# Reading an interface by replacement: a minibinder on a bacterial nucleotidyltransferase family protein

The surface covered here is built mostly from helices, with a short strand and neighboring loops at its edge. Its center is greasy, lined with leucine, valine and alanine, while arginines and a few acidic residues stand around it. It belongs to a bacterial nucleotidyltransferase family protein, and the binder is a 92-residue minibinder made largely of three helices. Structures and outcomes alike are computed; nothing here was measured at the bench.

Target sequence: MDAYPFDTRKLIELCRQHDVAKLSVFGSMVRGEATDESDIDLIVEFSKRKSLLALVALERQLSQALGRKVDLLTEAAISPYLRDRIMREVHVIYEA

Starting binder sequence: MDEEELNEIIEELEEKSPEFFFQFSFDFEDAEDPDKEFLKALKIREDIVIFFIEAAKANASPEKRKIIDEIAKELLGQIKRQMKLVEELKNQ

Predicted complex (target, then binder):
Amino acid sequence: MDAYPFDTRKLIELCRQHDVAKLSVFGSMVRGEATDESDIDLIVEFSKRKSLLALVALERQLSQALGRKVDLLTEAAISPYLRDRIMREVHVIYEA
Amino acid sequence: MDEEELNEIIEELEEKSPEFFFQFSFDFEDAEDPDKEFLKALKIREDIVIFFIEAAKANASPEKRKIIDEIAKELLGQIKRQMKLVEELKNQ
Repeated sequence: MDAYPFDTRKLIELCRQHDVAKLSVFGSMVRGEATDESDIDLIVEFSKRKSLLALVALERQLSQALGRKVDLLTEAAISPYLRDRIMREVHVIYEA
Repeated sequence: MDEEELNEIIEELEEKSPEFFFQFSFDFEDAEDPDKEFLKALKIREDIVIFFIEAAKANASPEKRKIIDEIAKELLGQIKRQMKLVEELKNQ
């Protein structure tokens, strides 16, 4: 919950504002390979159907709030064959 | 940058073409080469985004065009990151 180098309170507020059902961390942050300059890799599940524009808007606001570049994806934006590998390593940080 | 102005432009763009910017969801389970079909779908999405952005810029003031260009950079960057992720995971 508090193991990541970013403020989760701002993250939770944005998730509530953007119809987020679940937000998870993956990639270097989970694998313990992150540096102070590493991007934050997140996977989002929305409670409503959202456009690519809505995804970009949330990604931008998360990056601004957290002070680091956020790479935000949905599960559908990941190759079906690679999805299992990524989903095994995710750590859920917000769930509505 | 002015977040209120950015959000207004995002809403305007979304209203004009919501179907073009919905998350594409393709069923690749029956495809002969699903990774190839996924990358093809991403390339089609990239072309649609470029076409839509150019159309939106044609009627925009110079100030609005600058903001649309920033949005376009982020949209295209998203698609390119999705393509790169497929390539990276295939090599592992």

In the starting model, binder helix 1 lies near target Leu53, Ala57 and Arg60. The loop after it places Phe21 and Phe22 by target Arg49 to Leu53. Helix 2 brings Asp35 and Phe38 to target Ala77, Ile78 and Ser79. Helix 3 runs along both parts of the site, with Leu75 and Ile79 on the leucines, Glu74 and Arg81 in salt bridges, and Leu85, Val86 and Leu89 near target Leu82 and Ile86. This design is the first current lead.

## Trial 1: Asp35Leu

Asp35Leu, in binder helix 2, is predicted to be damaging, and the current lead stays. Asp35 hydrogen-bonds to target Ser79. With leucine, the model no longer places the binder with confidence, so no replacement contact can be read. A likely reason is that a bulky nonpolar side chain sits poorly where a small charged one was accommodated.

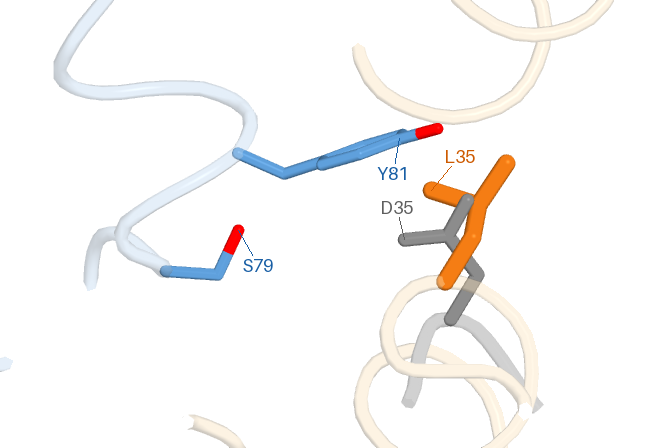
Asp35Leu near target Ser79 and Tyr81, with the old side chain in gray, the new one in orange and target residues in blue. The close-ups each come from a single predicted structure, whose polar contacts are dashed; a bond that most other predictions lack is treated as absent in the text.

## Trial 2: Phe21Ala

Phe21Ala, in the loop after helix 1, brings a predicted loss, so the current lead is kept. Phe21 packs against target Leu53 and also shares a backbone-to-backbone hydrogen bond with target Leu52. Alanine can in principle keep a backbone bond, but it has little side chain to offer a leucine. That lost nonpolar surface probably matters; the variant's own placement is uncertain.

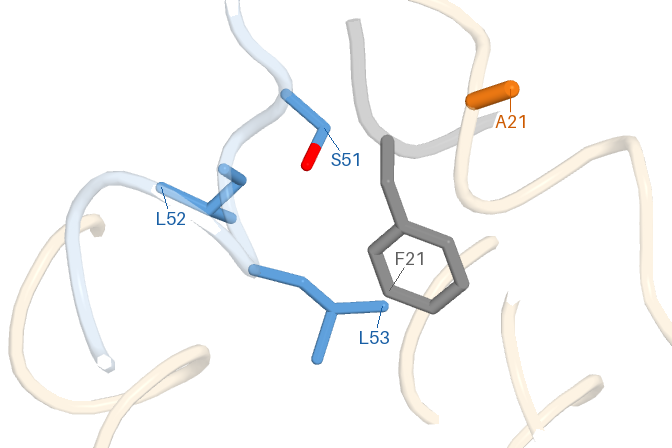
Phe21Ala, the variant laid onto the earlier design's pose, with target Ser51, Leu52 and Leu53.

## Trial 3: Phe24Ile

Phe24Ile, in the same loop, is predicted to be tolerated: it ranks level with the current lead, which is not replaced. Phe24 only grazes target Ala76, and isoleucine makes no lasting contact with the target at all. Little was at stake, which may be why one nonpolar side chain can stand in for another here.

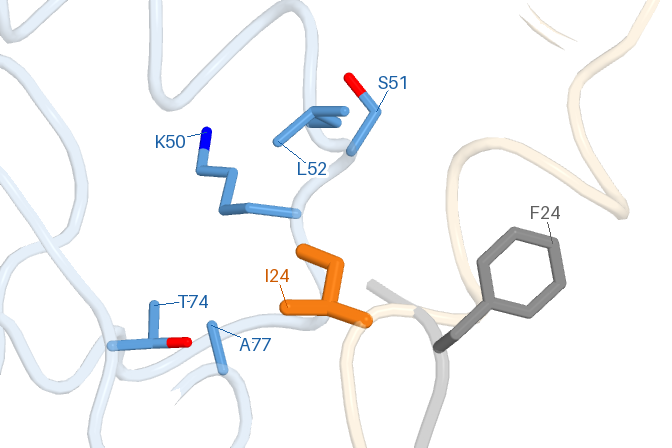
Phe24Ile with target Lys50, Ser51, Leu52, Thr74 and Ala77.

## Trial 4: Glu14Gln

For Glu14Gln, near the end of helix 1, the model gives a predicted loss, and the current lead remains. Glu14 hydrogen-bonds to target Ser51 and rests against target Leu53. Glutamine is nearly the same size but has no charge, so the missing negative charge is the likeliest cause. The variant's interface is too uncertain to show which contacts fail.

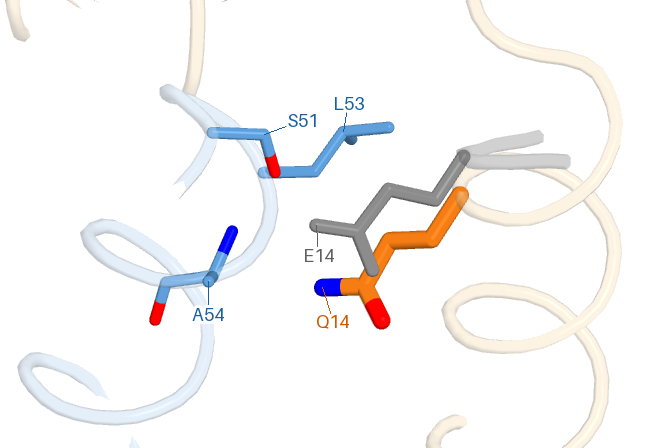
Glu14Gln with target Ser51, Leu53 and Ala54.

## Trial 5: Phe21Tyr

Phe21Tyr returns to the loop position facing target Leu52 and Leu53, and it too is predicted to be damaging; the current lead does not change. Tyrosine keeps the aromatic ring and adds a hydroxyl group. Since the ring is retained, the added polar group is the natural suspect beside two leucines. No reliable arrangement of the new side chain is available to confirm this.

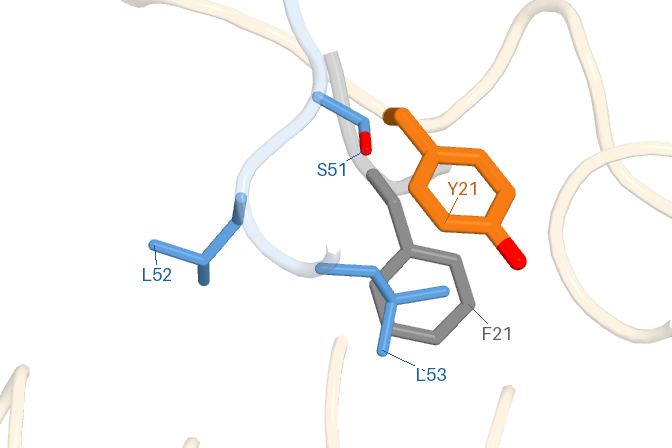
Phe21Tyr with target Ser51, Leu52 and Leu53.

## Trial 6: Leu85Glu

Leu85Glu, in helix 3, is a predicted loss, leaving the current lead in place. Leu85 packs against target Ile86, a nonpolar contact on a nonpolar stretch of the site. Glutamate puts a negative charge there, which is expected to be costly to bury against such a neighbor. The model cannot settle where the altered binder sits.

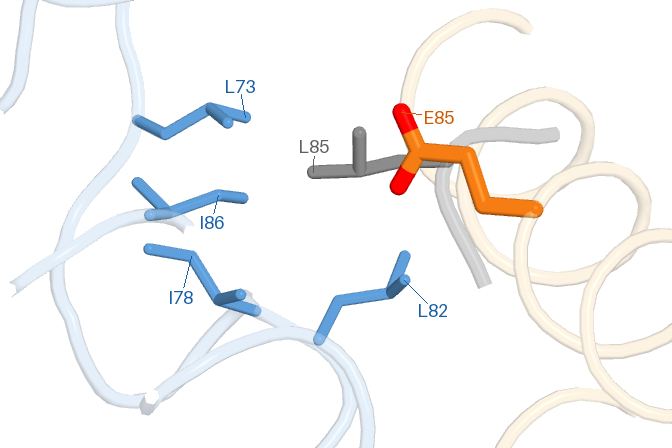
Leu85Glu with target Leu73, Ile78, Leu82 and Ile86.

## Trial 7: Leu13Phe

Leu13Phe, in helix 1, is predicted to be damaging, and the current lead holds. Leu13 has only a slight contact with target Leu53, so there is little interaction to lose. Phenylalanine is equally nonpolar but larger, and its extra bulk may not fit. The contacts themselves do not establish this, because the variant's interface is poorly defined.

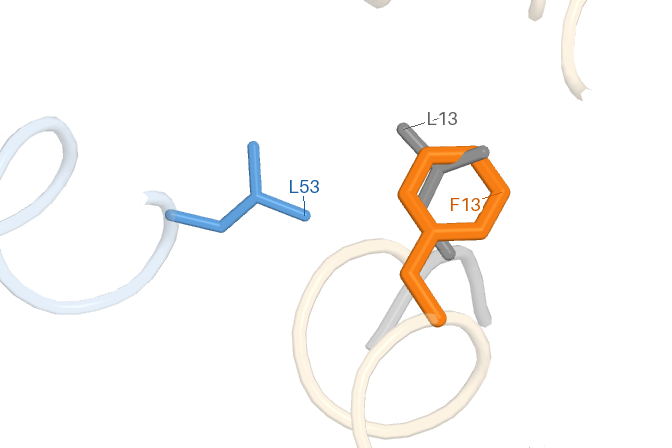
Leu13Phe with target Leu53.

## Trial 8: Ile71Lys

Ile71Lys, early in helix 3, also carries a predicted loss relative to the current lead, which continues unchanged. Ile71 touches target Leu53 only lightly. Lysine brings a positive charge to a place held by a nonpolar side chain, a plausible source of the harm. No dependable contact is predicted for the lysine.

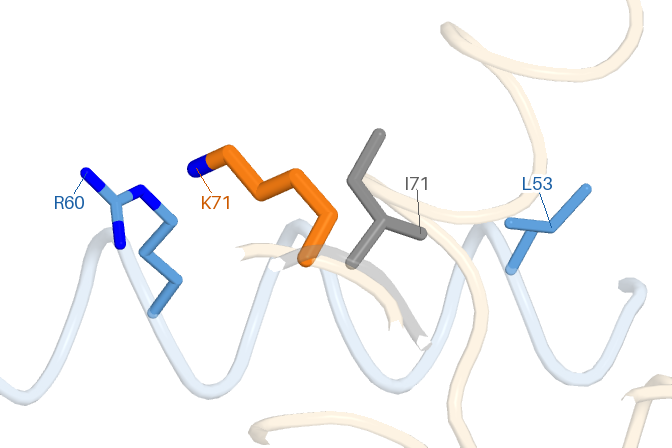
Ile71Lys, the variant laid onto the earlier design's pose, with target Leu53 and Arg60.

## Trial 9: Leu6Ile/Ser25Glu

The paired replacement Leu6Ile/Ser25Glu, one in helix 1 and one in the loop, is predicted to be advantageous and becomes the current lead. Residue 6 packs on target Arg60 both before and after. Residue 25 has no steady target contact in either model. The contacts therefore leave the gain unexplained, and because the two changes came together, neither can be credited alone.

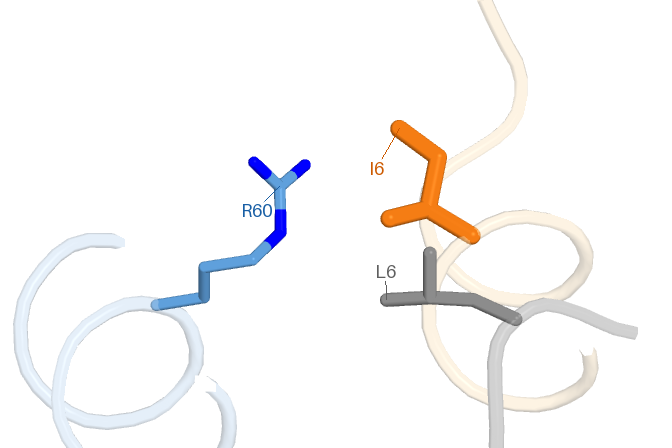
Leu6Ile with target Arg60.

## Trial 10: Phe21Gly/Gln78Glu

Phe21Gly/Gln78Glu, pairing a loop change with one in helix 3, brings a large predicted loss; the current lead stays. In that lead, Phe21 makes light contact with target Ser51 and Leu52. Gln78 hydrogen-bonds to target Glu59 and to the backbone of target Leu72. Glycine removes the aromatic side chain, while glutamate sets a negative charge near the acidic Glu59. Either could hurt, and the trial cannot divide the blame.

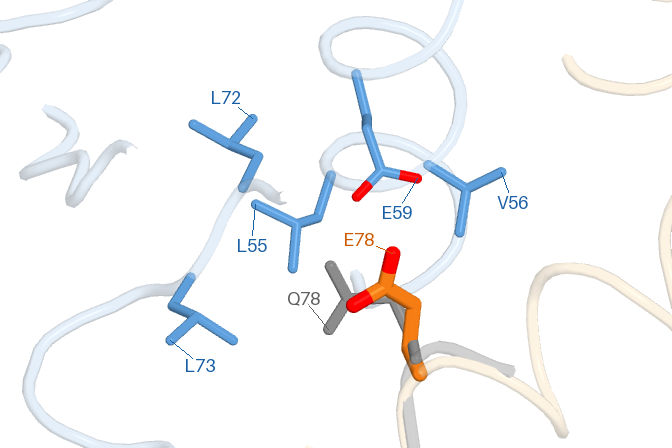
Gln78Glu with target Leu55, Val56, Glu59, Leu72 and Leu73.

## Trial 11: Asn7Asp

Asn7Asp, in helix 1, is predicted to be tolerated, with no real change in rank, so the current lead is retained. Asn7 lightly touches target Arg60 and Gln61; aspartate forms a salt bridge with Arg60. Elsewhere, binder Phe38 gains packing on target Pro80. The new charge pairing looks favorable yet yields no overall benefit, perhaps because Arg60 already has acidic partners on the binder.

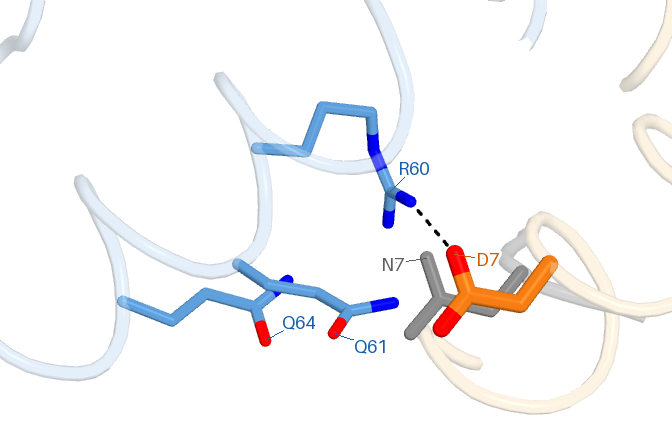
Asn7Asp with target Arg60, Gln61 and Gln64.

## Trial 12: Gln23Pro

Gln23Pro, in the loop after helix 1, gives a large predicted gain and is carried forward as the current lead. Its direct contact actually thins: Gln23 packs on target Arg49, whereas Pro23 only brushes Arg49, Lys50 and Ala76. The additions lie elsewhere, with binder Phe22 on target Lys50, Phe52 on Leu53 and Gln78 on Leu55. Proline restricts the backbone, which may steady the loop, but the contacts do not prove it.

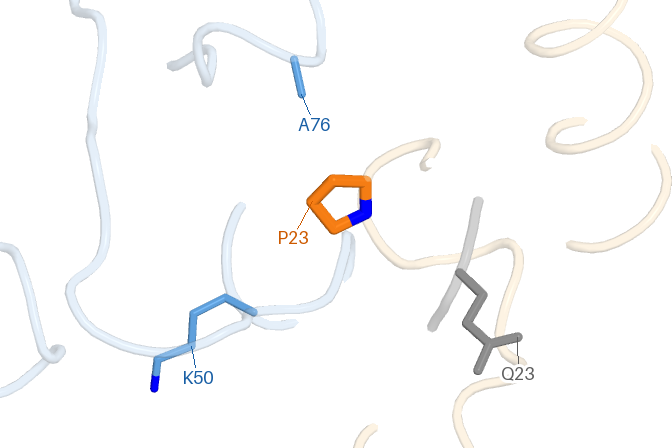
Gln23Pro, the old binder laid onto the new pose, with target Lys50 and Ala76.

## Trial 13: Glu14Asp

Glu14Asp, back in helix 1, is predicted to be advantageous and becomes the current lead. In the preceding lead, Glu14 packs on target Leu53 and Ala54; Asp14 keeps Leu53 and hydrogen-bonds to target Ser51. Binder Asn7 also gains packing on target Gln61, and Phe21 on Leu52. The shorter side chain keeps its negative charge, and its size may suit the space beside Ser51 better.

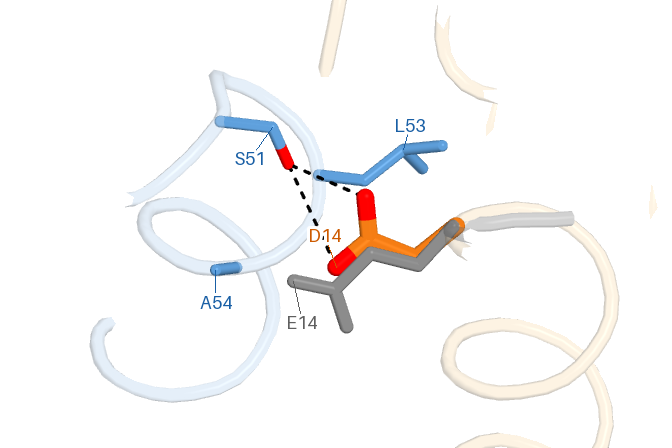
Glu14Asp with target Ser51, Leu53 and Ala54.

## Trial 14: Glu3Asp

Glu3Asp, near the start of helix 1, is predicted to be tolerated, ranking about even with the current lead, which remains. Both side chains form a salt bridge with target Arg60 and pack on target Gln64. The shared negative charge is the likely reason that the shorter acid serves as well as the longer one.

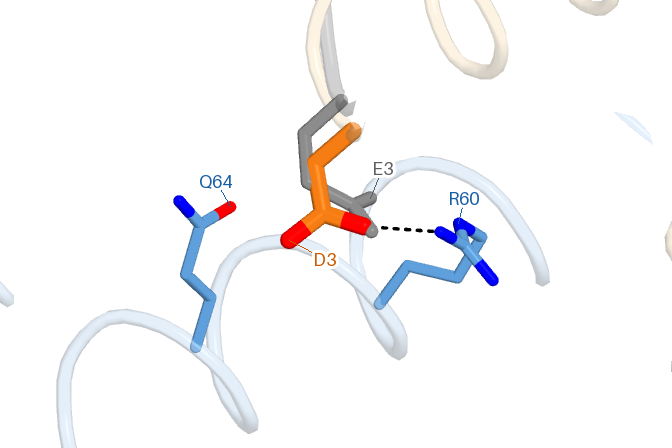
Glu3Asp with target Arg60 and Gln64.

## Trial 15: Lys90Arg

Lys90Arg, near the end of helix 3, leaves the prediction essentially unchanged, and the current lead stays. Lys90 has no steady contact; Arg90 brushes target Leu82. Nearby, binder Leu85 moves its packing from target Leu82 to Ile78 and Ile86, and the backbone of binder Glu29 gains a hydrogen bond to target Tyr81. Both side chains are positively charged, so a neutral result is unsurprising.

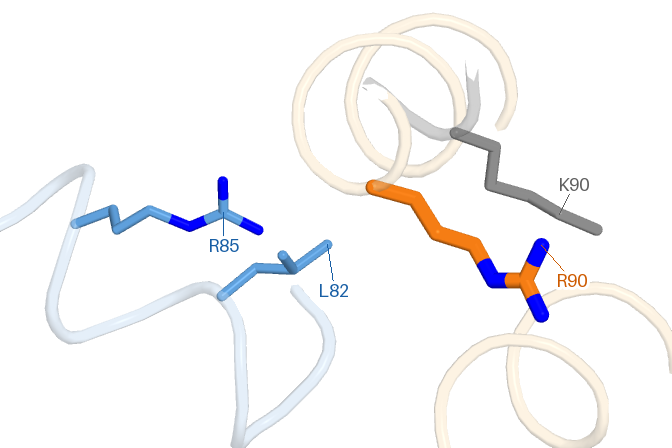
Lys90Arg with target Leu82 and Arg85.

## Trial 16: Asp35Ala

Asp35Ala revisits helix 2 and is predicted to be tolerated; with no clear change, the current lead is kept. The hydrogen bond from Asp35 to target Ser79 disappears, and binder Phe38 loses its packing on target Pro80. That bond therefore seems dispensable in this setting. Alanine is small, which may explain why it is accepted where leucine, tested in an earlier lead, was not.

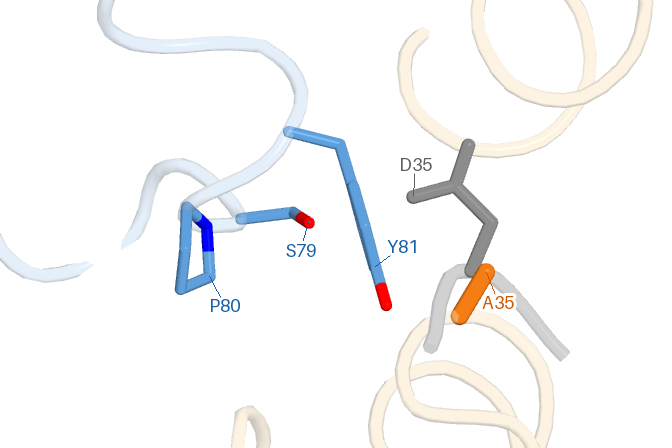
Asp35Ala with target Ser79, Pro80 and Tyr81.

## Trial 17: Phe21Arg

Phe21Arg, in the loop, causes a large predicted loss, and the current lead remains. Phe21 packs on target Leu52 and Leu53 and shares the backbone bond with Leu52. Arg21 gives these up for faint contact with target Arg49, Lys50 and Ser51. Also lost are binder Asn7's packing on Gln61, Glu19's salt bridge with Arg49 and Phe22's packing on Lys50. A charged side chain is probably a poor substitute for an aromatic one against leucines.

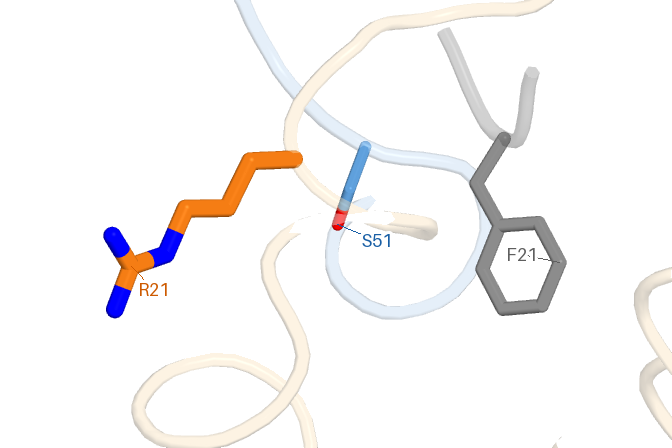
Phe21Arg, the old binder laid onto the new pose, with target Ser51.

## Trial 18: Phe22Leu

Phe22Leu, next along the loop, is likewise a large predicted loss, so the current lead stands. Phe22 packs on target Arg49, Lys50 and Ser51; Leu22 keeps only Arg49. Binder Glu19 and Glu25 both lose salt bridges with Arg49, and Phe21 loses its packing on Leu52. Leucine is nonpolar too, but smaller and not aromatic, so it likely covers this patch less well.

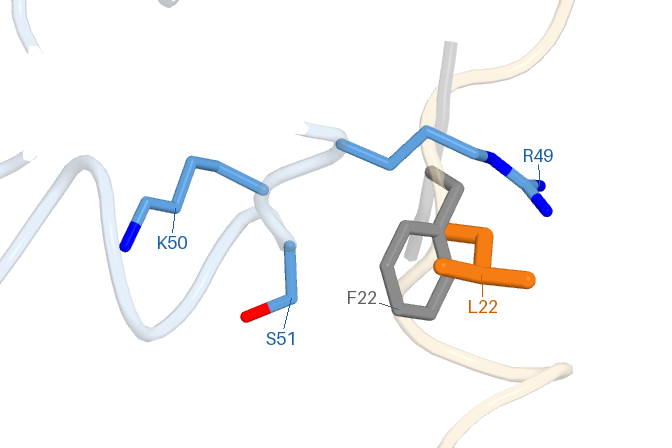
Phe22Leu with target Arg49, Lys50 and Ser51.

## Trial 19: Asp14Phe

Asp14Phe, in helix 1, is predicted to be severely damaging, and the current lead is unchanged. Asp14 hydrogen-bonds to target Ser51 and packs on target Leu53. Phenylalanine could offer nonpolar surface to the leucine, but it is much larger and has no charge, which probably costs more than it brings. The model finds no trustworthy placement for it.

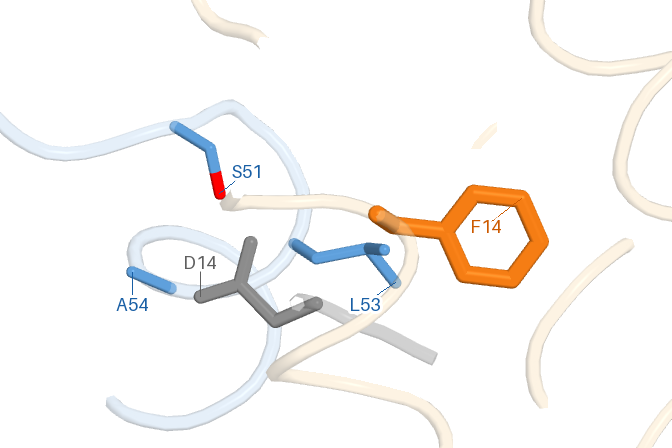
Asp14Phe, the variant laid onto the earlier design's pose, with target Ser51, Leu53 and Ala54.

## The overall best design

The best design is the lead from Trial 13. It carries Leu6Ile, Ser25Glu, Gln23Pro and Glu14Asp, and is predicted to be far better than the start. Its modelled interface is confident, and it includes salt bridges from binder Glu19 and Glu25 to target Arg49.

Best binder sequence: MDEEEINEIIEELDEKSPEFFFPFEFDFEDAEDPDKEFLKALKIREDIVIFFIEAAKANASPEKRKIIDEIAKELLGQIKRQMKLVEELKNQ

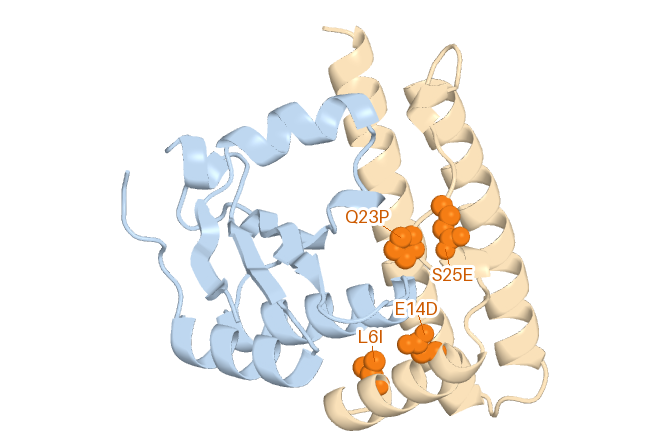
The whole final complex, with the target in pale blue, the binder in pale orange and the side chains that differ from the start as orange spheres.

## What this target wants from a binder

The predictions favor a large, purely nonpolar aromatic at binder position 21, against target Leu52 and Leu53. Alanine, tyrosine and arginine all fall short there, and glycine fails in company with a second change. Position 22 also favors phenylalanine over leucine, beside target Arg49 to Ser51.

Position 14 calls for a compact acid near target Ser51: aspartate is favored over glutamate, while glutamine and phenylalanine are disfavored. Target Arg60 accepts either acid from position 3, but a further acid at position 7 adds nothing clear. Position 23 strongly favors proline over glutamine, for reasons the contacts only partly show.

On helix 3, position 85 should stay nonpolar, and lysine is best avoided at position 71. Phenylalanine is disfavored at position 13. Position 35 tolerates aspartate or alanine but not leucine, though these were tested in different leads. Positions 24 and 90 appear forgiving of the similar side chains tried.

Some lessons stay open. Isoleucine at position 6 and glutamate at position 25 were helpful together, with their shares unknown, and the harm from glutamate at position 78 was never separated from that of glycine at 21. Overall, the predictions favor keeping aromatic and nonpolar side chains on the leucine-rich center, placing acids by the arginines, and avoiding charge or excess bulk where the fit is nonpolar and close.